Side-chain changes in a nanobody against a winged helix-turn-helix protein

The target is a winged helix-turn-helix domain-containing protein from Faecalicoccus.

Target sequence: MTQATKLLEYLKEHGAITEKQALSYLKIKRLSARIHDLRELGYEIETVYKTGENEYGKHRYVDKYRLKGEYK

Starting nanobody, numbered sequentially rather than by an antibody scheme: QVQLVESGGGLVQAGGSLRLSCAASGFTFSLGALYWYRQAPGKEREWVAAINLVDGRTRYADSVKGRFTISRDNAKNTVYLQMNSLKPEDTAVYYCNVLLAASDESLGRYWGQGTQVTVSA

Folding the sequences together gives this model.
């Protein structure tokens, strides 16, 4: 079972995934690359951002990826 | 190993119909999608239609919606493009292309050699 297949199954079951979840549960080191693969196959996956702040100001980071549509 | 063979192209008058076939071999059904592209002389290759190989969802370029239908015969491992109400602007070499989750960290992309469609006025 490929990483892309494992990722899709996870997203269908749970709706979303973080980088920590992908690494810990699925052993996927490059989540953004696997998300790109699924998007290329036609799956609608949203990038959800969060805001962080350091000494130079506010910065936006990827929080999670969310599968949209009628998947479970 | 993975082979795609297009067929069904030809010469047809405007308003006519053709059905293209893309016969696939050399892979087990897996996570993937099959696409039709076309390229007219002097133009860039453009996407026409897609079908998801797992759930069968279809998508179409705006220029062909309502006229073209992509479908699949699972028993024959073949994808079809039914082209109705053809226009001279549809004249092109039509290619099928498949993306498969064939390795752990990447998709495999495979192209057929194309089939010519010519629509005369």
């Amino acid at each position: 079972m490929t990483q892309a297949t494992k990722l899709l199954e996870y997203l269908k079951e749970h709706g979303a995934i973080t980088e920590k979840q992908a690494l810990s549960y699925l052993k996927i080191k490059r989540l953004s690359a696997r998300i790109h693969d699924l998007r290329e196959l036609g799956y609608e996956i949203e990038t959800v951002y969060k805001t962080g702040e350091n000494e130079y100001g506010k910065h936006r980071y990827v929080d999670k990826y969310r599968l949209k549509g009628e998947y479970k | 190993q993975v082979q795609l063979v297009e067929s069904g192209g030809g010469l047809v008058q405007a308003g006519g119909s053709l059905r293209l076939s893309c016969a696939a071999s050399g892979f087990t059904f897996s996570l993937g999608a099959l696409y039709w592209y076309r390229q007219a002389p002097g133009k860039e290759r453009e996407w026409v239609a897609a079908i998801n190989l797992v759930d069968g969802r279809t998508r179409y370029a705006d220029s062909v919606k309502g006229r073209f239908t992509i479908s699949r015969d699972n028993a024959k491992n073949t994808v079809y493009l039914q082209m109705n109400s053809l226009k001279p602007e549809d004249t092109a070499v039509y290619y099928c292309n498949v993306l498969l989750a064939a390795s752990d960290e990447s998709l495999g992309r495979y192209w057929g050699q194309g089939t010519q469609v010519t629509v005369s006025a």

All structures and binding outcomes here are computational estimates, and none has been measured.

1. Asn52→Asp with Ser103→Asn appears to impair predicted binding, and the starting design is retained. The binder's Asn52, in CDR2, originally hydrogen-bonds to target Tyr43, while Ser103 in CDR3 only grazes target Thr2. The candidate cannot be placed reliably on the target, perhaps because aspartate adds a charge and lacks the amide's hydrogen-bond donor.

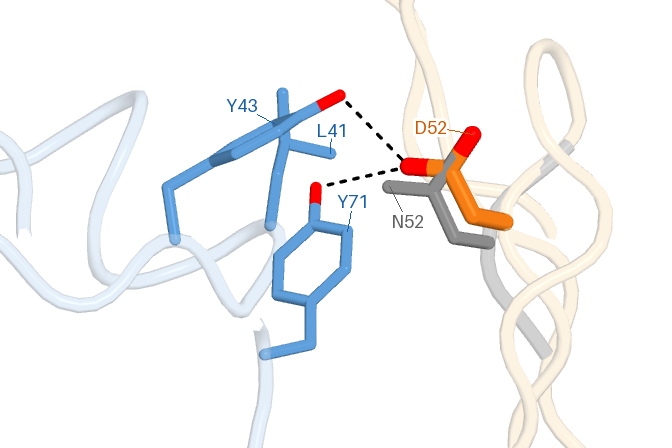
Asn52→Asp, with the old side chain in gray, the new one in orange, and target Leu41, Tyr43 and Tyr71 in blue. Throughout, dashed lines are the polar contacts of just the one model drawn; the discussion ignores those that don't recur across predictions.

2. Scoring of Arg57→Asn with Leu107→Val places the candidate far below the starting design. Beforehand, Arg57 in CDR2 hydrogen-bonds to and rests against target Tyr71, and Leu107 in CDR3 covers the target's helical Asp37, Glu40 and Leu41. No dependable complex emerges, and the shorter replacements may fail to reach these partners.

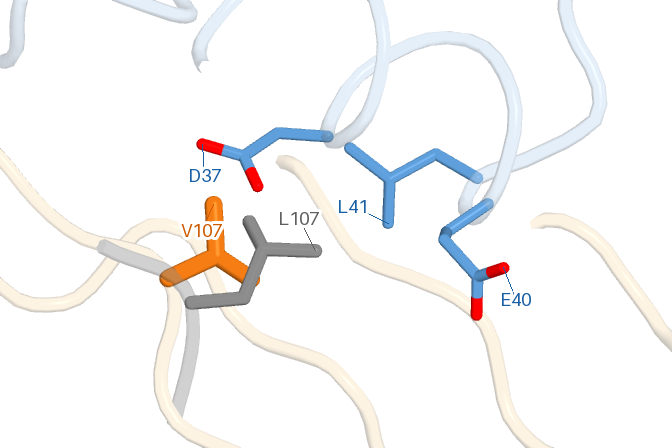
Leu107→Val beside target Asp37, Glu40 and Leu41.

3. In the computational screen, Arg59→Leu with Glu105→Gln is predicted to weaken binding. Arg59 in CDR2 has no consistent partner, and Glu105 in CDR3 bonds to target Arg34 through its backbone, which glutamine could also do. The new arrangement is uncertain, and the old contacts do not explain the loss.

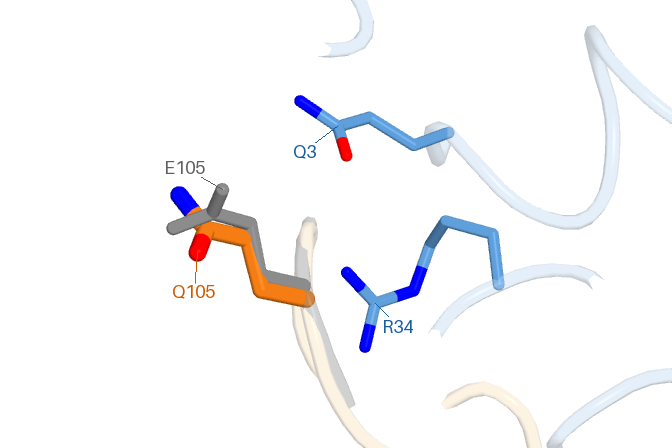
Glu105→Gln near target Gln3 and Arg34.

4. Val54→Ala with Ser106→Gly: predicted binding improves, making this the best design so far. Before and after, binder position 54 only brushes target Tyr43, and position 106 target Arg34 and Asp37. Nearby, the binder's Asp104 takes over from Glu105 in making a backbone hydrogen bond to target Arg34, while giving up part of its bonding to target Gln3. Glycine's flexibility may let CDR3 settle differently, though neither change is tested alone.

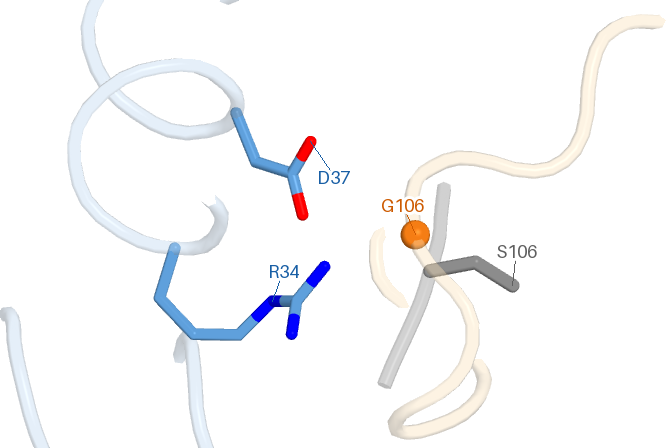
Ser106→Gly beside target Arg34 and Asp37.

5. Tyr35→Trp with Asp104→Pro appears to impair modelled binding severely. Tyr35 in CDR1 hydrogen-bonds to the backbone of target Glu40, and Asp104 links target Gln3 and Arg34. Tryptophan lacks the hydroxyl, while proline removes both the carboxylate and the backbone NH, so either could explain why no convincing complex results.

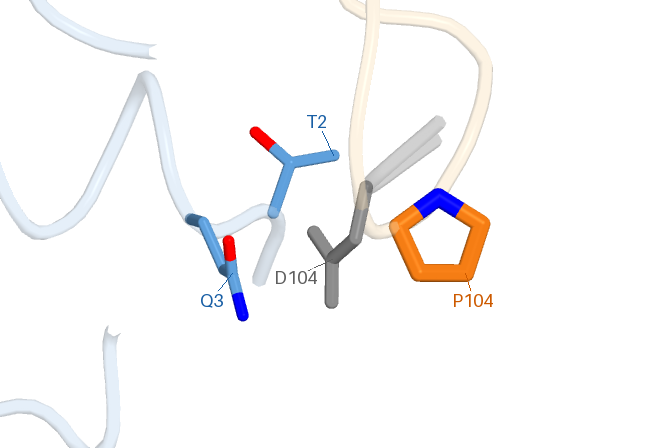
Asp104→Pro beside target Thr2 and Gln3.

6. Scoring puts Gly32→Asp with Glu105→Ser far below the best design so far. Gly32 in CDR1 lies just within reach of target Leu41, and Glu105 now only skims target Arg34. The new contacts are unresolved, but a carboxylate beside the target's leucine could shed water without gaining a polar partner.

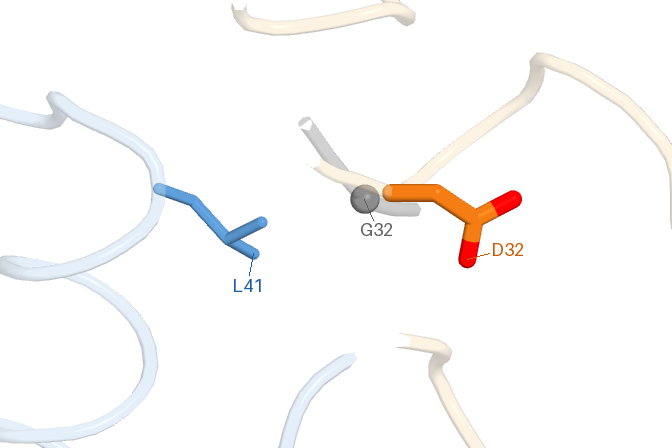
Gly32→Asp beside target Leu41.

7. The screen predicts that Gly106→Pro with Leu107→Glu greatly weakens binding, and finds no clear fit. Proline would stiffen the loop where it passes target Arg34 and Asp37. Glutamate would bring negative charge to the place where leucine lies against target Asp37, Glu40 and Leu41, plausibly exchanging nonpolar contact for repulsion.

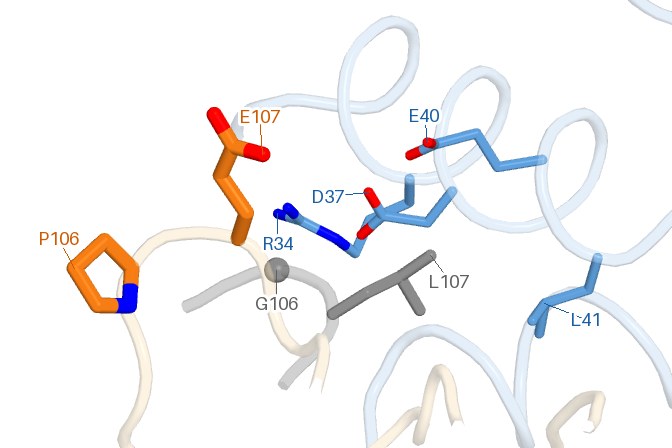
Leu107→Glu and Gly106→Pro, laid onto the earlier design's pose, with target Arg34, Asp37, Glu40 and Leu41.

8. Tyr35→His with Leu107→Ser: computed binding deteriorates sharply. Both original residues engage target Glu40, and the candidate has no settled orientation. Histidine may be too short to reproduce tyrosine's hydrogen bond, and small, polar serine offers little of leucine's packing surface.

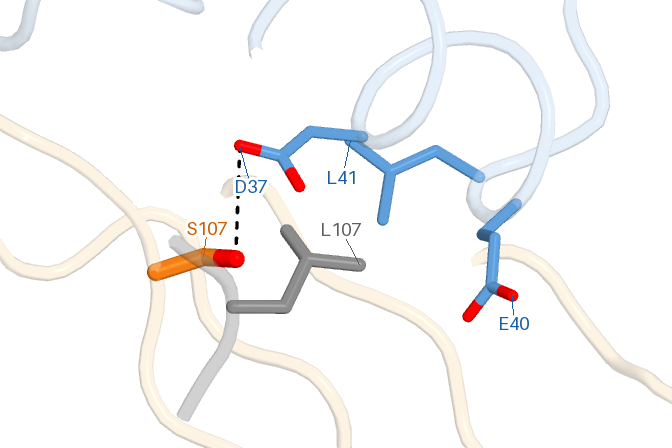
Leu107→Ser beside target Asp37, Glu40 and Leu41.

9. Asp55→Ile with Ala101→Asp appears to improve predicted binding, and both are carried forward. In CDR2, Asp55 hardly meets target Tyr43, whereas Ile55 lies against target Tyr71. In CDR3, Ala101 offers only a backbone hydrogen bond to target Thr2, whereas Asp101 rests on that residue and bonds to both it and target Thr5. The binder's Leu31 and Asn52 also gain packing with target Leu8 and Tyr43 respectively, although Leu99 loses target Leu41. Either match could supply the gain: hydrocarbon against an aromatic ring, or carboxylate beside threonines.

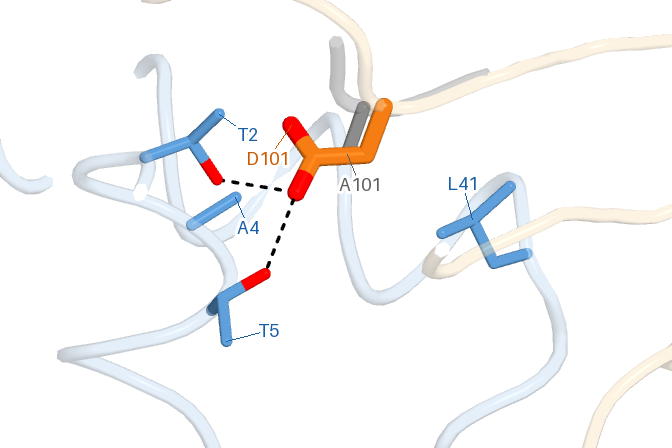
Ala101→Asp with target Thr2, Ala4, Thr5 and Leu41.

10. Scoring of Asn52→Tyr with Leu99→Phe places the pair far below the best design so far. At this stage Asn52 bonds to the backbone of target Leu41 and leans on target Tyr43, while Leu99 in CDR3 meets target Glu40. No trustworthy fit is found, suggesting that an aromatic ring crowds at least one site.

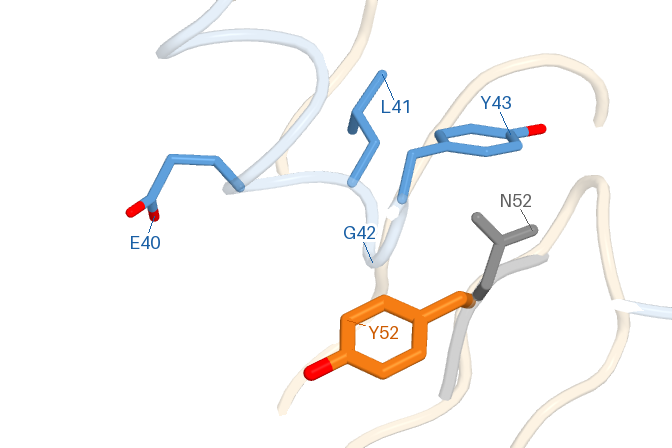
Asn52→Tyr with target Glu40, Leu41, Gly42 and Tyr43.

11. In the screen, Gly32→Ala, Arg57→Ser, Leu99→Ile and Leu100→Phe are together predicted to strengthen binding, and all are kept. Ile99 holds on to target Glu40 and regains target Leu41, against which the binder's Asn52 now packs too. Phe100 acquires a glancing contact with that leucine, and Ala32 stays as marginal as glycine was. Ser57 gives up arginine's hydrogen bond to target Tyr71 and merely brushes target Gly42. Closer packing around the target's Leu41 may outweigh that loss, but no single change can be credited.

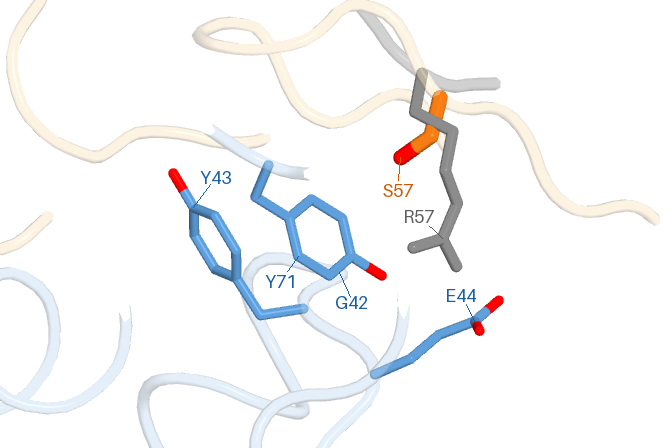
Arg57→Ser with target Gly42, Tyr43, Glu44 and Tyr71.

12. Asp101→Gly with Asp104→Thr appears to impair computed binding greatly, leaving the complex poorly defined. These aspartates tie CDR3 to target Thr2, Gln3 and Thr5. Glycine has no side chain to bond with and threonine no charge, so the loop probably loses its hold on the start of the target's first helix.

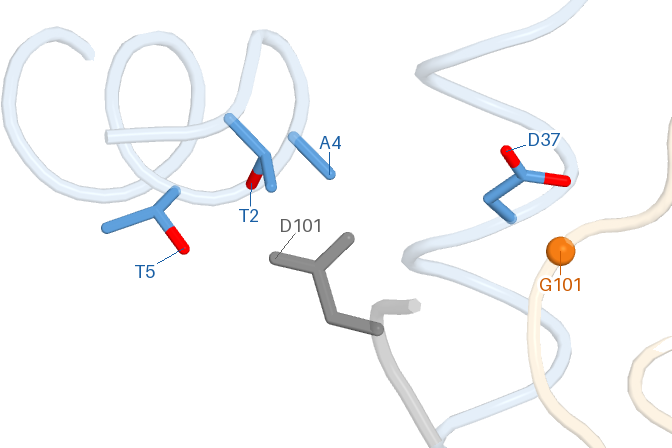
Asp101→Gly, overlaid on the earlier design's pose, with target Thr2, Ala4, Thr5 and Asp37.

13. Scoring ranks Leu31→Arg, Tyr35→Arg, Ile99→Thr and Leu107→Phe together far below the best design so far. Leu31 in CDR1 occupies a largely nonpolar patch formed by target Ala4, Thr5, Leu8, Leu41 and Tyr43, and the other original residues all engage target Glu40. Burying arginine in that patch is probably costly, though without a credible structure the effects cannot be separated.

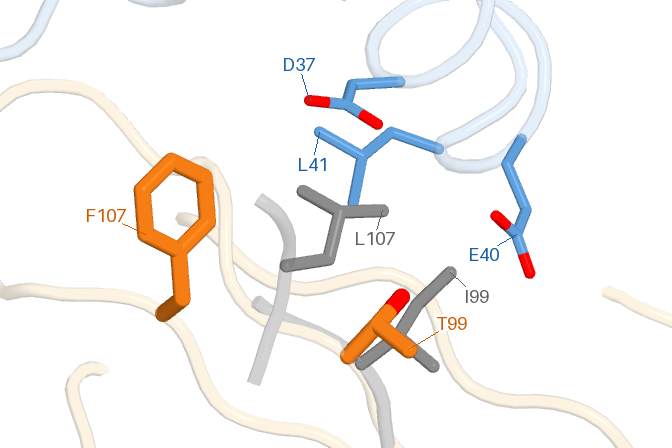
Leu107→Phe and Ile99→Thr, overlaid on the earlier design's pose, with target Asp37, Glu40 and Leu41.

14. Tyr35→Leu with Glu105→Leu: predicted binding falls steeply, and the binder's placement becomes uncertain. A leucine side chain cannot make tyrosine's hydrogen bond to the backbone of target Glu40. That seems the likelier cause, since Glu105 scarcely reaches target Arg34, although losing its charge may also matter.

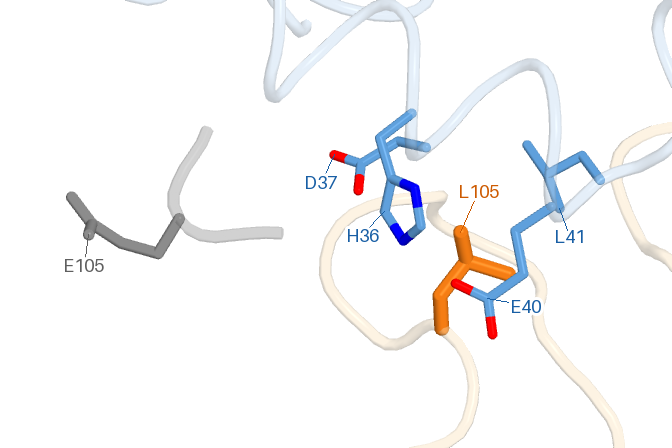
Glu105→Leu, laid onto the earlier design's pose, with target His36, Asp37, Glu40 and Leu41.

15. Combining Ala54→Val, Ile55→Val, Asp104→Ala and Leu107→Trp appears to impair modelled binding severely, with no reliable geometry. Position 54 is peripheral, but valine at 55 trims a side chain that now meets target Tyr43 and Tyr71. Alanine removes the carboxylate that bonds to the backbone of target Gln3, and tryptophan may overfill leucine's place against the target helix.

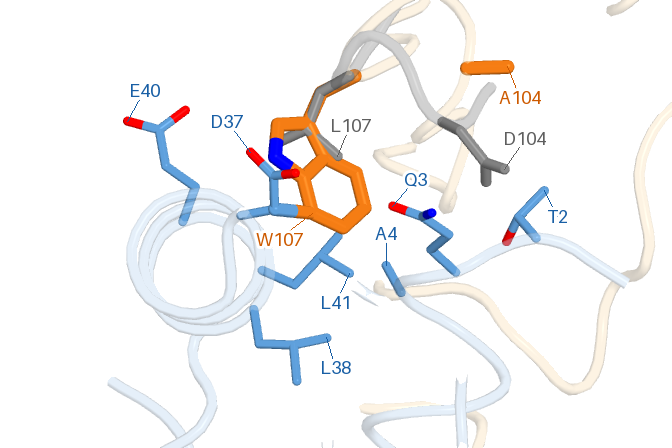
Leu107→Trp and Asp104→Ala with target residues including Gln3, Asp37, Glu40 and Leu41.

16. Scoring of Asn52→Met, Ile99→Leu, Asp101→Leu and Gly106→Ser places the candidate far below the best design so far. Its contacts cannot be assigned. Positions 99 and 106 return to their starting residues, so suspicion falls more on the nonpolar replacements, which cannot reproduce the side-chain hydrogen bonds from Asn52 to target Leu41 or from Asp101 to target Thr2 and Thr5.

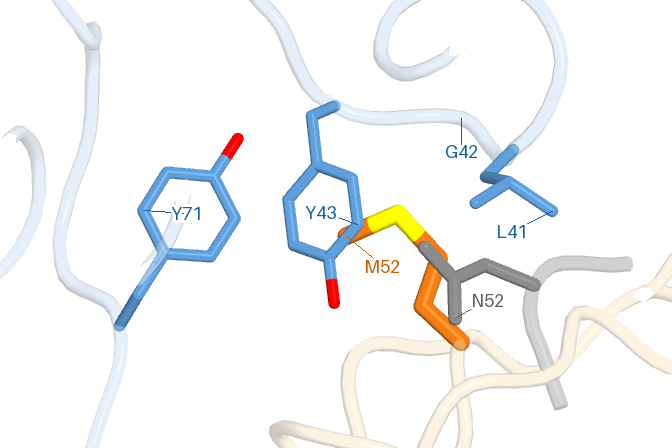
Asn52→Met with target Leu41, Gly42, Tyr43 and Tyr71.

17. The screen predicts that Ile55→Thr, Ile99→Leu, Phe100→Ser and Leu107→Phe together greatly weaken binding, and yields no well-defined complex. Threonine and serine withdraw nonpolar surface from the target's tyrosines and from the edge of its Leu41, respectively. Phenylalanine may also fit target Asp37, Glu40 and Leu41 less well than the smaller leucine.

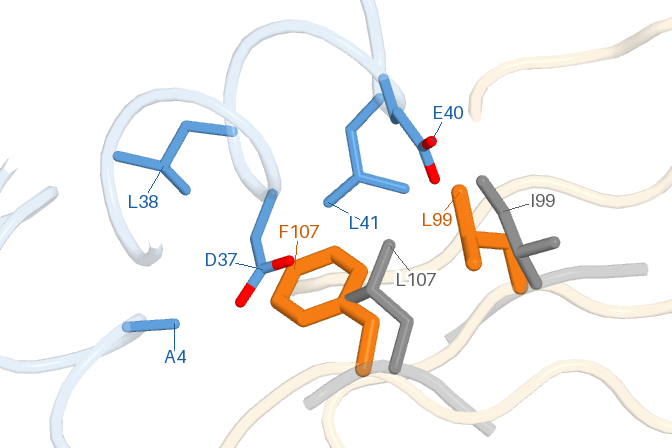
Leu107→Phe and Ile99→Leu with target residues including Asp37, Glu40 and Leu41.

18. Leu34→Met, Ile99→Leu, Asp101→Ala and Gly108→Ala: predicted binding deteriorates. Binder positions 34 and 108 have no lasting target contact in either form, and Leu99 keeps isoleucine's partners. Ala101, however, loses the hydrogen bonds to target Thr2 and Thr5, and the binder's Leu107 slips off target Glu40. The binder's Asp104 and Glu105 engage target Gln3 more closely, while Asp104 releases target Arg34. The added contacts apparently do not repay the losses.

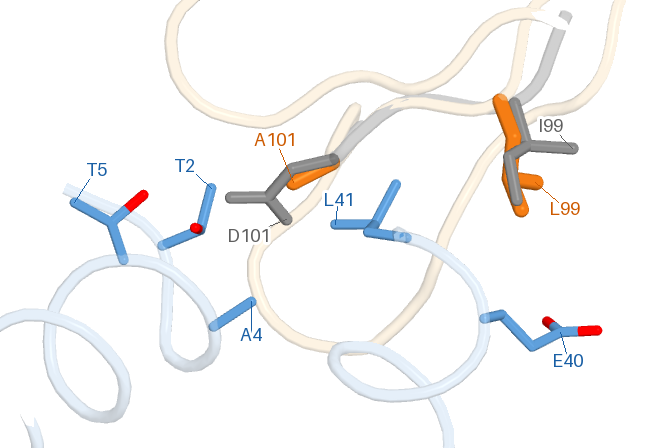
Ile99→Leu and Asp101→Ala with target Thr2, Ala4, Thr5, Glu40 and Leu41.

19. Combining Leu31→Phe, Arg59→Tyr, Ile99→Thr and Leu107→Phe appears to impair predicted binding greatly, and no orientation is well supported. Arg59 has no regular partner, but the other original residues surround target Leu41. Rigid rings at 31 and 107 may crowd this cluster, while threonine would make it more polar.

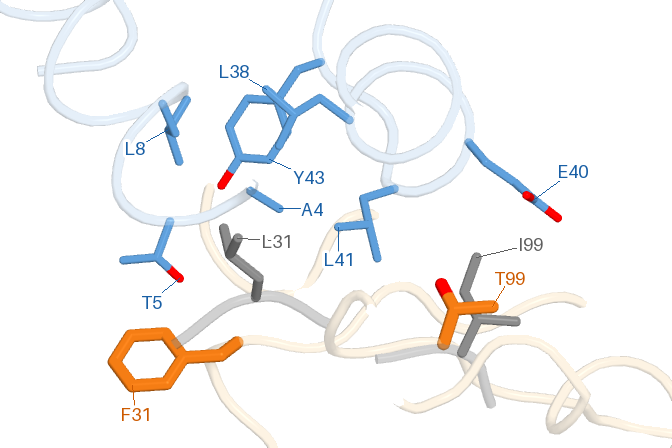
Leu31→Phe and Ile99→Thr, overlaid on the earlier design's pose, with target residues including Leu8, Glu40, Leu41 and Tyr43.

The best design overall is candidate 11, which carries Gly32→Ala, Val54→Ala, Asp55→Ile, Arg57→Ser, Leu99→Ile, Leu100→Phe, Ala101→Asp and Ser106→Gly. Its predicted binding is far better than that of the starting design, and its interface is modelled with moderate confidence.

Final sequence: QVQLVESGGGLVQAGGSLRLSCAASGFTFSLAALYWYRQAPGKEREWVAAINLAIGSTRYADSVKGRFTISRDNAKNTVYLQMNSLKPEDTAVYYCNVIFDASDEGLGRYWGQGTQVTVSA

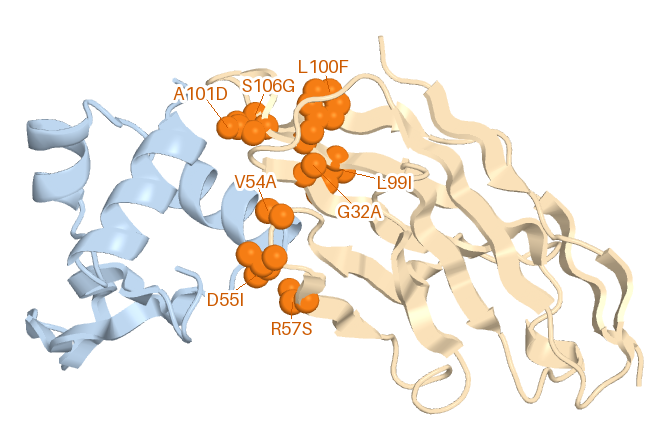
The final complex, with the target in pale blue, the binder in pale orange and side chains that differ from the start as orange spheres.

The predictions favor a binder that surrounds target Leu41 with medium-sized aliphatic side chains. The binder's Leu31 fills the patch extending to target Ala4, Leu8 and Tyr43, while Ile99 and Leu107 lie along the helix bearing target Glu40. Ile55 extends the binder's nonpolar surface to target Tyr43 and Tyr71.

Around this core, they favor well-placed polar groups on the binder: Tyr35 and Asn52 for the backbone of target Glu40 and Leu41, Asp101 for target Thr2 and Thr5, and Asp104 for target Gln3 and, through its own backbone, target Arg34. The binder's Arg109 forms a salt bridge with target Glu40, although it is never varied. Small residues are accommodated at binder positions 32, 54, 57 and 106.

The predictions disfavor replacing the binder's Leu107 with a smaller, charged or aromatic residue, putting charge or bulk at position 31, and exchanging the hydrogen-bonding residues at 35, 52, 101 or 104. Because every candidate combines changes, these preferences are inferences. They are best supported at Tyr35 and Leu107, where every one of several chemically different replacements accompanies a large predicted loss.